# Designing a minibinder against a Flavobacteriaceae recombinase

The target is a recombinase from Flavobacteriaceae.

Target sequence: MAKKKTLKYWKNKIDKPFHEFIRRRDADNNTGYCNCVSCGKKVHFTETDAGHFIGRQHLITRYDERNVHAQCRKCNRFEYGRQYEYSIALGQELSQELLQKSKGVLKLTDPEWQEIFDEYKTKLQELKDKQNF

Starting binder: QPQEIVEIFKNYFEEFIEANKSLLNDETQDELKELIIEYILAFQKIPEDSGDEELLMELLNQFEKDAQEFVKEIKKQ

A model of the two together, with the target as the first chain:
């Protein structure tokens, strides 16, 4: 029987391709510039974080693409996420939906985690192939 | 007015964070986001033109109480 992987193992493996996918998703395909979700500052995607509206401790929303957007480092790191402005950008309905979803529990098997990794590895590569920077 | 109370809330949050930032790491920052989001969404449900200043002040007071309890709990860790 294959050894079960830890949750830390899966987070470490998935976070990197997922976060880069988010930052590239929000960037203009020709210039690589995006707008910070919380303050609107125009910034190159390489200067952003993948900022989470609902905190990363909630697995059920950790990889929900609606919960994660490109965010400048000032907003995410030095202003602690700017959740008020973030909620305005998402709109009240989606913000409430994400909050309610976050109260759920996500338990996945190793194959199911592997599927998420494979998904974002593929989506990231497809996005890189479309972008001209 | 409601806009003024929203600004008071934002200032209170910023001061609270600044006073306690040495206690914050990636994990406790995520826990703080959860607390903040609950109150942000509660404030946003109150209609802007309602004039219900008393309810907004009650939410602010409850936020202050919960924020102090949050600090008390993370200090135990």
């Amino acid at each position: 029987m294959a050894k079960k992987k830890t949750l830390k193992y899966w987070k470490n493996k998935i976070d990197k391709p997922f976060h880069e996918f988010i930052r590239r998703r929000d960037a203009d395909n020709n210039t690589g510039y995006c707008n910070c979700v919380s303050c609107g500052k125009k910034v190159h995607f390489t200067e952003t974080d993948a900022g989470h509206f609902i905190g990363r401790q909630h697995l059920i929303t950790r990889y929900d693409e609606r919960n994660v957007h490109a965010q400048c480092r000032k907003c995410n790191r030095f202003e602690y996420g700017r959740q008020y402005e973030y909620s305005i950008a998402l709109g009240q309905e989606l913000s409430q939906e994400l909050l309610q979803k976050s109260k759920g529990v996500l338990k996945l098997t190793d194959p199911e985690w592997q599927e998420i990794f494979d998904e974002y590895k593929t989506k990231l590569q497809e996005l890189k192939d479309k972008q001209n920077f | 007015q409601p806009q003024e109370i929203v600004e008071i809330f934002k200032n209170y949050f910023e001061e609270f964070i600044e006073a306690n930032k040495s206690l914050l790491n990636d994990e406790t920052q995520d826990e703080l986001k959860e607390l903040i989001i609950e109150y942000i969404l509660a404030f946003q449900k109150i209609p802007e033109d309602s004039g219900d200043e008393e309810l907004l002040m009650e939410l602010l007071n409850q936020f202050e109480k919960d924020a102090q309890e949050f600090v008390k709990e993370i200090k135990k860790q």

Every structure and binding effect described here is predicted by computation rather than measured.

## Helix 2 and the target surface beneath it

What happens if the binder's second helix takes D to W at position 30 and K to S at position 33? The pair is predicted to be tolerated, and the starting binder remains the working design. W30 gives up a salt bridge with target R56 but lies against target Q57 and H58, while the short S33 loses a hydrogen bond to the backbone of target H52. New contacts with target Y80 and Y84 may offset the losses.

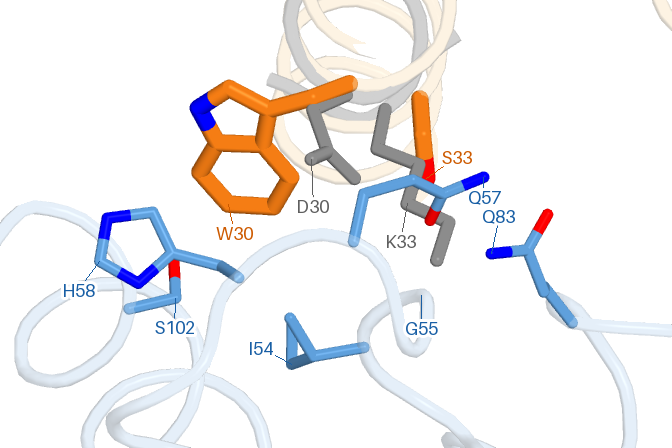
Binder substitutions D30W and K33S near target G55, Q57, H58 and Q83, with the old binder laid onto the new pose, old side chains gray, new ones orange and target residues blue. Only one of the repeated predictions is pictured each time, with dashes for its possible hydrogen bonds; the discussion ignores those that don't recur across predictions.

How about E to H at position 31 with Q to L at position 44? The predicted effect is negative. Binder E31 only grazes target Q57, whereas Q44 makes a hydrogen bond to target S87 that a leucine side chain cannot. The variant cannot be placed reliably, so the cause is uncertain.

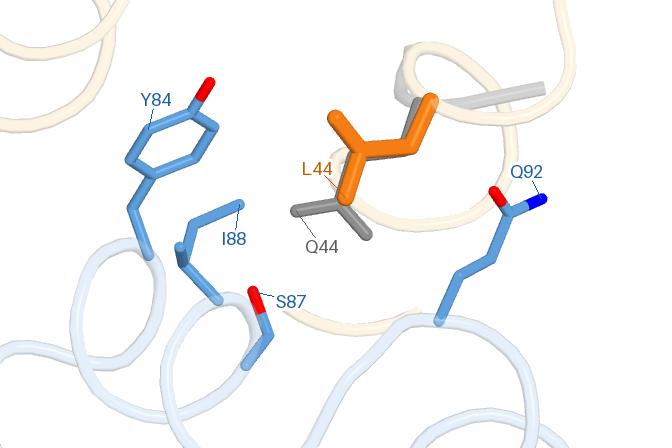
Binder Q44L with target Y84, S87, I88 and Q92.

And Q to N at position 44 alone? It scores level with the working design and is not kept. The shorter amide bonds to target Q92 instead of S87, suggesting that one polar partner can stand in for the other.

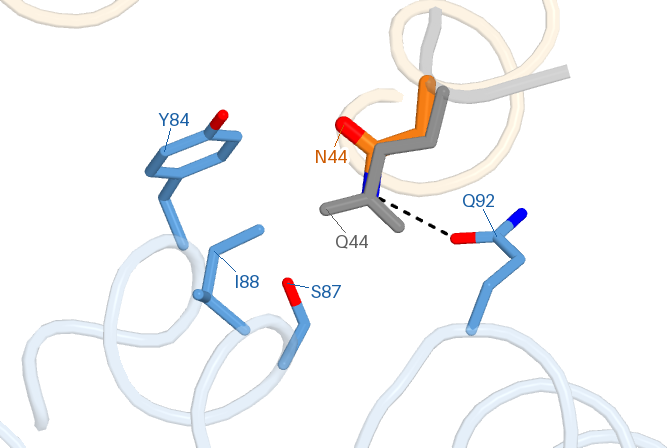
Binder Q44N beside target Y84, S87, I88 and Q92.

What does E to I at position 34 do? The modelled interaction gets much stronger, and this becomes the working design. The glutamate's hydrogen bond to target H58 gives way to packing against target I54, H58 and L99. A branched hydrocarbon probably suits this largely nonpolar patch better than a charge that is costly to bury. Nearby, binder D30 trades its salt bridge for hydrogen bonds to the backbone of target R56 and Q57.

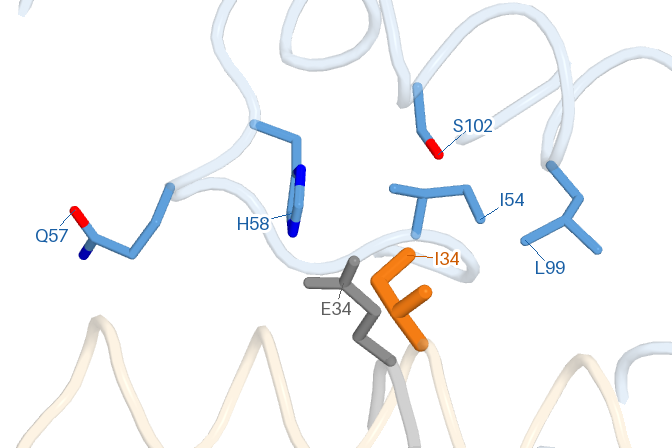
Binder E34I among target I54, Q57, H58, L99 and S102.

What follows from F to L at position 9, E to W at position 27 and E to P at position 38? Together they are predicted to be very damaging. W27 gains a hydrogen bond to target Q57, but L9, in helix 1, loses the phenylalanine's contact with target Y84. P38 still touches target L99 without the salt bridge to target K103, and proline may also distort helix 2.

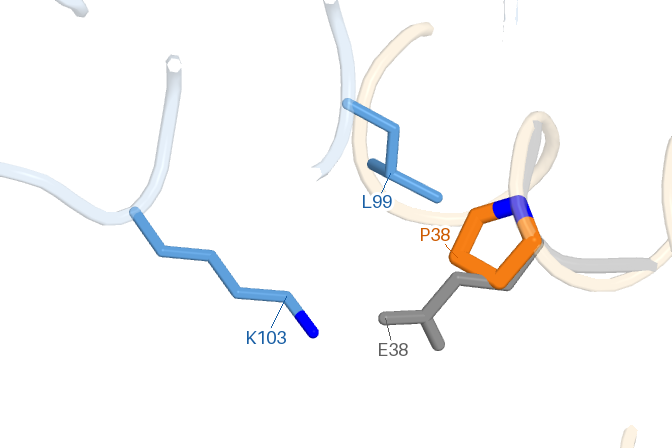
Binder E38P with target L99 and K103.

Suppose the round instead makes F to Q at position 9, E to D at position 31 and E to K at position 38? This variant scores far below the working design. D31 bonds to target H58, but Q9 leaves target Y84, and K38 replaces the acidic partner of target K103 with a like charge. Binder K10 also ends up close to the positive target R82. Repulsion and lost packing could both contribute.

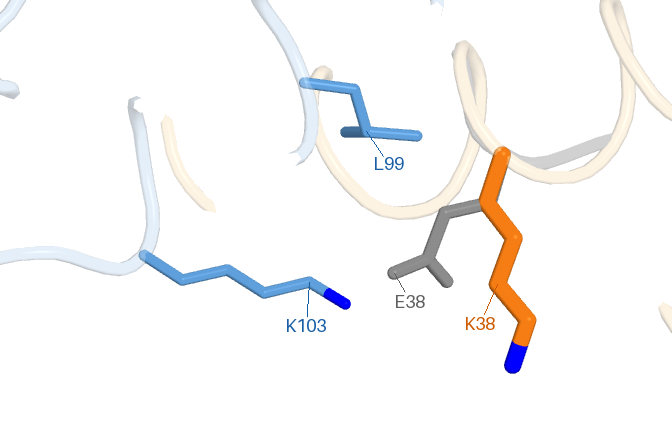
Binder E38K with target L99 and K103.

What about Q to V at position 44 by itself? The modelled interaction gets weaker. Valine rests against target Y84, I88 and Q92 but loses the hydrogen bond to S87. Since asparagine is tolerated, this site appears to value a polar group over nonpolar packing.

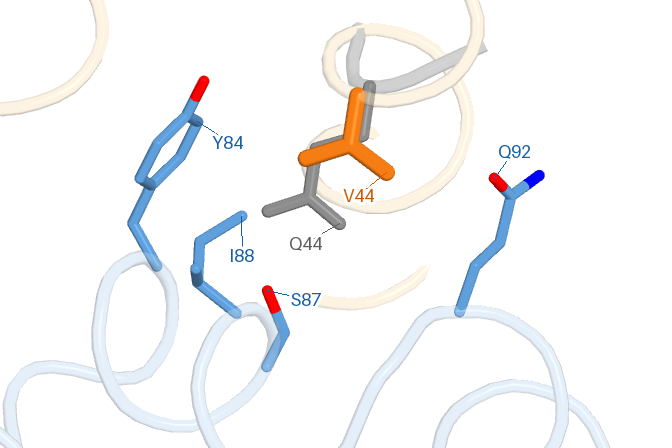
Binder Q44V beside target Y84, S87, I88 and Q92.

## The flanks and middle of the interface

How does the binder respond to K to Q at position 10, D to E at position 26 and I to E at position 36? The predicted effect is neutral, and none is carried forward from this round. Q10 turns a salt bridge with target E85 into a hydrogen bond, E26 reaches target R56 and Q57, and E36 meets target Q83. Binder F9 slips off target Y84, so gains and losses may cancel.

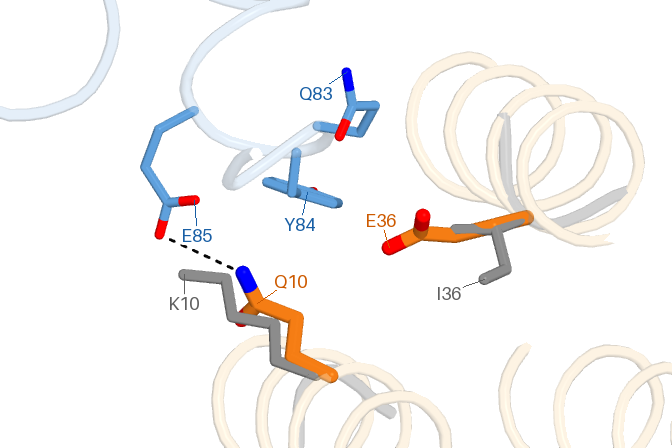
Binder K10Q and I36E with target Q83, Y84 and E85.

What does D to E at position 26 do alone? It is predicted to be tolerated, leaving the working design unchanged. Aspartate scarcely reaches target Q57, while the longer glutamate bonds to it and forms a salt bridge with target R56. These contacts bring no evident gain, perhaps because water competes for them.

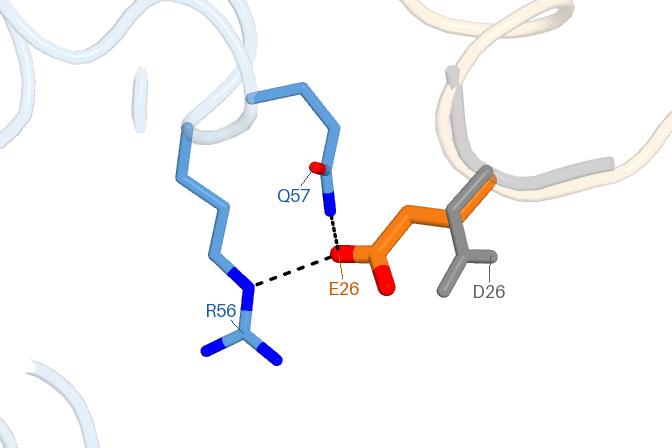
Binder D26E with target R56 and Q57.

What comes of E to G at position 38 with L to E at position 41? The pair is predicted to diminish binding sharply. No dependable pose emerges, leaving only the old contacts to reason from. Binder L41 lies against target S95, Q96 and L99, where a charge may be hard to bury. Glycine removes the side chain that meets target L99 and K103, and tends to loosen helices.

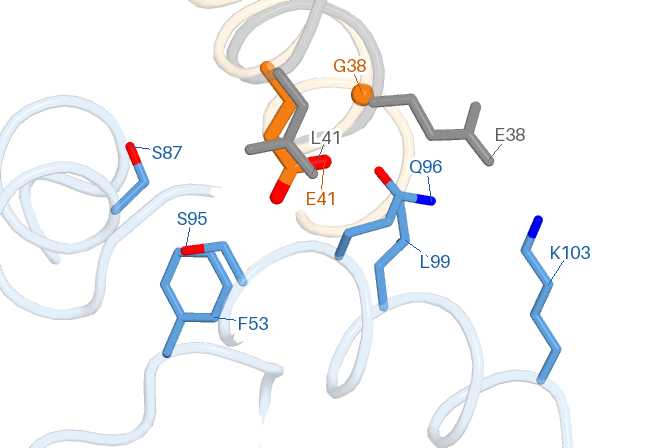
Binder L41E and E38G, laid onto the earlier design's pose, near target F53, S95, Q96, L99 and K103.

Where do E to K at position 18, T to H at position 28 and Q to I at position 44 lead? The predicted effect is strongly negative. K18 loses a hydrogen bond to target Y80, and position 28 has no lasting target contact either way. Like valine, I44 exchanges the bond to target S87 for packing. Binder D30 also loses its bonds to the target backbone, so the cost may be shared.

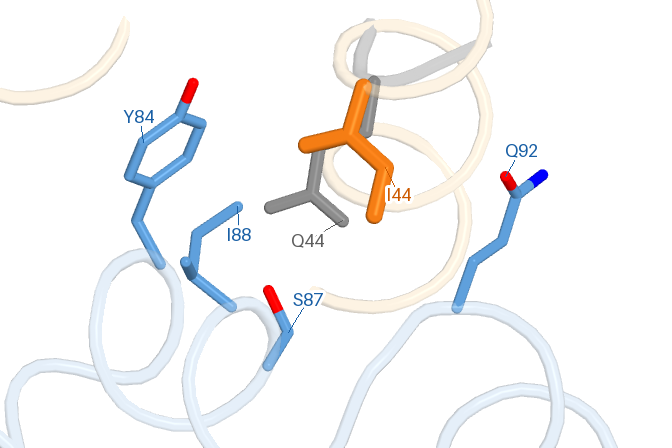
Binder Q44I beside target Y84, S87, I88 and Q92.

And E to Q at position 38 with F to K at position 43? The modelled interaction holds steady, and the working design stays. Q38 keeps touching target L99 without the K103 salt bridge, while K43 gains a hydrogen bond to target Y84 and helix 1 picks up target R82. That bridge looks dispensable, at least alongside these gains.

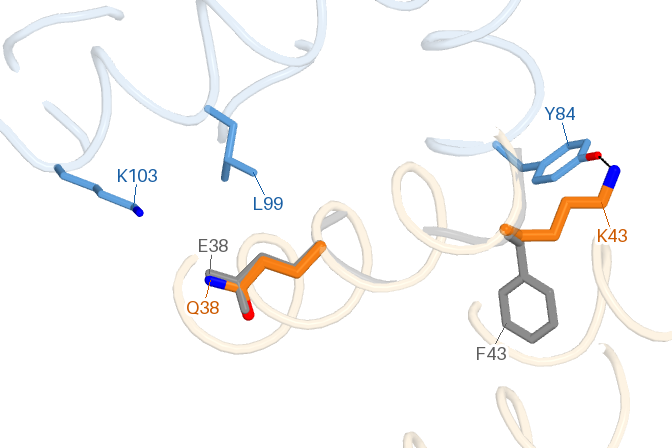
Binder E38Q and F43K with target Y84, L99 and K103.

## Helix 1 and the target's Y80 and Y84

What is the effect of I to M at position 17 and E to S at position 18? They are predicted to be tolerated and are not adopted. M17 leans on target Y80 as isoleucine does, and S18 touches that ring in place of a hydrogen bond. The bond from position 18 seems to matter little.

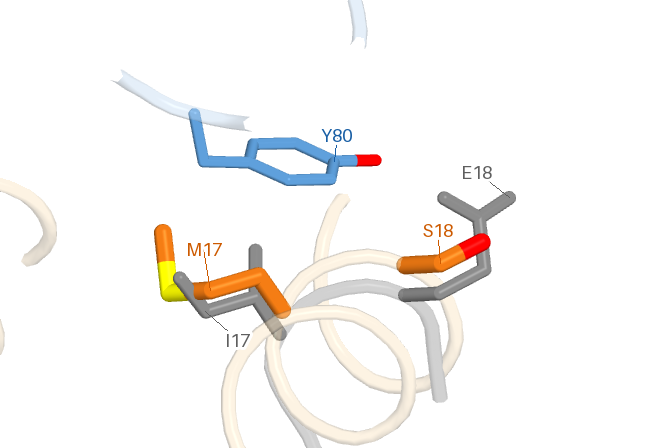
Binder I17M and E18S with target Y80.

How does K to Q at position 10 fare with E to K at position 14? The pair is predicted to boost binding and enters the working design. E14 has little contact with the acidic target E79, whereas K14 forms a salt bridge with it and lies against target Y80. Q10 bonds to target E85 and the backbone of Q83 and Y84, and binder E7 pairs with target R82. Moving the positive charge a turn along the helix plausibly matches the target better, although this round cannot separate the two substitutions.

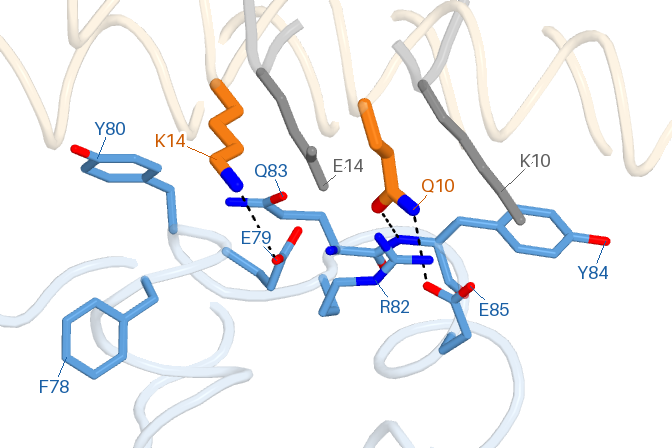
Binder K10Q and E14K with target E79, Y80, R82, Q83, Y84 and E85.

What about E to F at position 18, D to E at position 26 and F to W at position 43? The combination is predicted to be advantageous and becomes the working design. F18 leaves target Y80, E26 pairs with target R56, and the larger W43 ring continues the contact with target Y84. Binder Q1 and I5 also close on Y84, while Q10 loses its bonds to target Q83, Y84 and E85. Fuller enclosure of that tyrosine may help, but no single substitution can be credited.

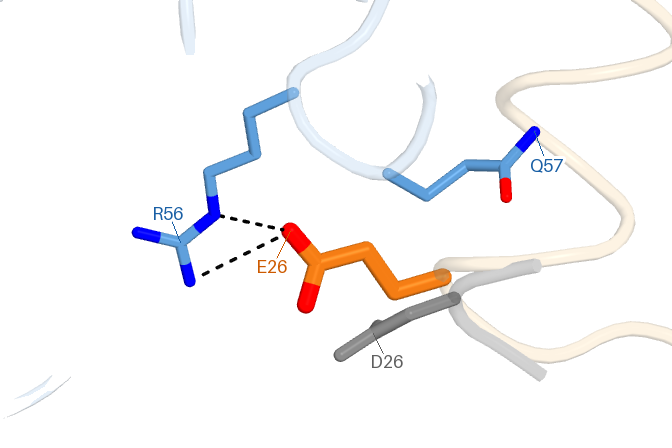
Binder D26E with target R56 and Q57.

## Position 44 and the target's S87 and Q92

What happens with Q to S at position 1, E to Y at position 7 and Q to I at position 44? The modelled interaction gets much weaker. S1 loses target Y84 and I88, and Y7 forfeits the salt bridge to target R82. I44 touches target I88 and Q92 but drops the bond to S87. Binder I5 and F9 also leave Y84, suggesting that this end of the interface loosens.

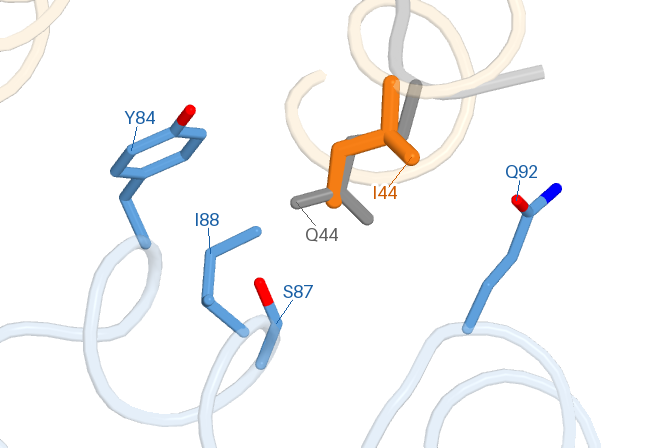
Binder Q44I with target Y84, S87, I88 and Q92.

How do E to Y at position 7, K to Q at position 33 and Q to I at position 44 fare? They score far below the working design. The replaced side chains make polar links to target R82, the Y80 backbone and S87, respectively. Losing these may explain the result, though the variant's placement is too uncertain to tell.

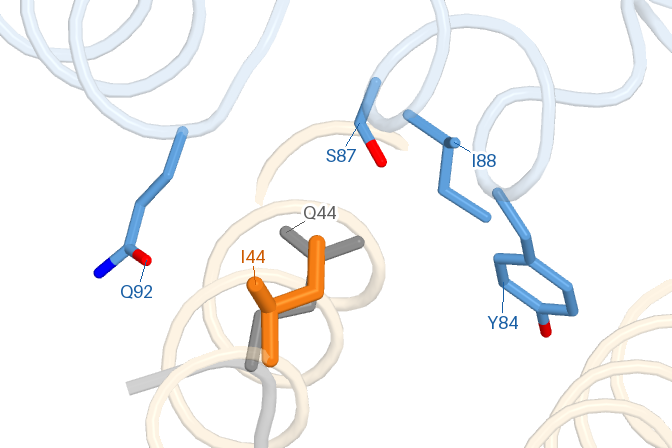
Binder Q44I near target Y84, S87, I88 and Q92.

What of Q to W at position 10, K to H at position 14 and Q to H at position 44? The predicted effect is strongly negative. W10 spreads over target R82, Q83 and Y84 but gives up hydrogen bonds to target E79, and H14 loses the salt bridge to that same residue. H44 retains the bond to target S87, which evidently cannot protect the design alone. Binder Q1 and I5 also lose target Y84.

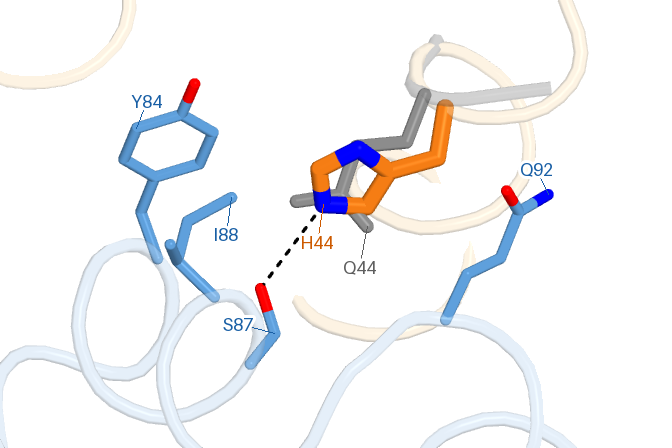
Binder Q44H beside target Y84, S87, I88 and Q92.

And K to Q at position 33, Q to I at position 44 and E to A at position 69? This set is predicted to be very damaging. Binder E69, in helix 3, has no stable target contact, while K33 and Q44 bond to the target's Y80 backbone and S87. Without a trustworthy pose the cause stays open, although every variant carrying I44 scores poorly.

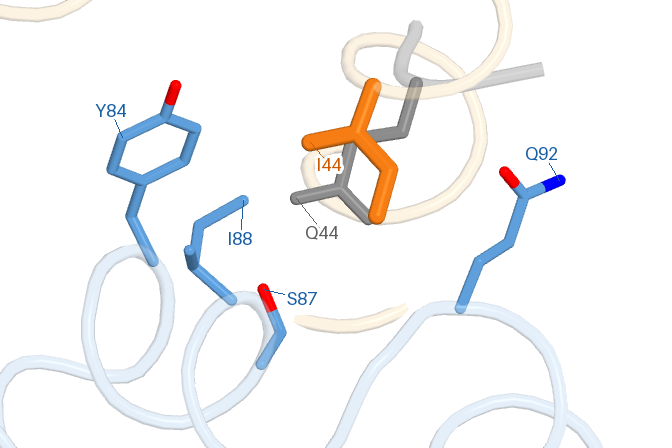
Binder Q44I alongside target Y84, S87, I88 and Q92.

## What the target wants

The best design carries Q10, K14, F18, E26, I34 and W43. It scores far above the starting binder, with a confidently predicted interface.

Final sequence: QPQEIVEIFQNYFKEFIFANKSLLNEETQDELKILIIEYILAWQKIPEDSGDEELLMELLNQFEKDAQEFVKEIKKQ

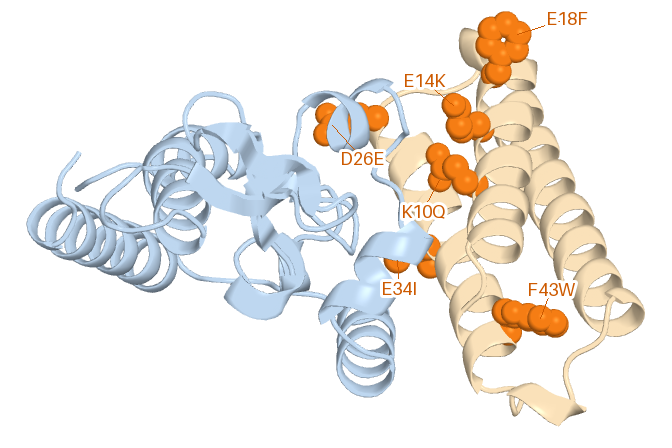
The whole final complex, with the target pale blue, the binder pale orange and side chains that differ from the start as orange spheres.

The predictions favor a nonpolar stripe along binder helix 2. I34, against target I54, H58 and L99, is the one gain traced to a single substitution, and I37, I40 and L41 extend the stripe. Target Y84 is surrounded by binder Q1, I5, V6, F9 and W43, while target Y80 meets F13 and I17.

Around this core, the predictions favor matched polar groups: binder Q10 and K14 for target E79, E7 for target R82, and D30 for the backbone of target R56 and Q57. Position 44 does best with an amide that can reach target S87 or Q92, and position 38 accepts glutamate or glutamine. An extra salt bridge, as E26 alone shows, need not improve predicted binding.

The predictions argue against valine at binder position 44, and probably leucine or isoleucine too. Proline, glycine or lysine at 38, glutamate at 41 and replacements of F9 or E7 also look risky, although these appear only in combination with other substitutions.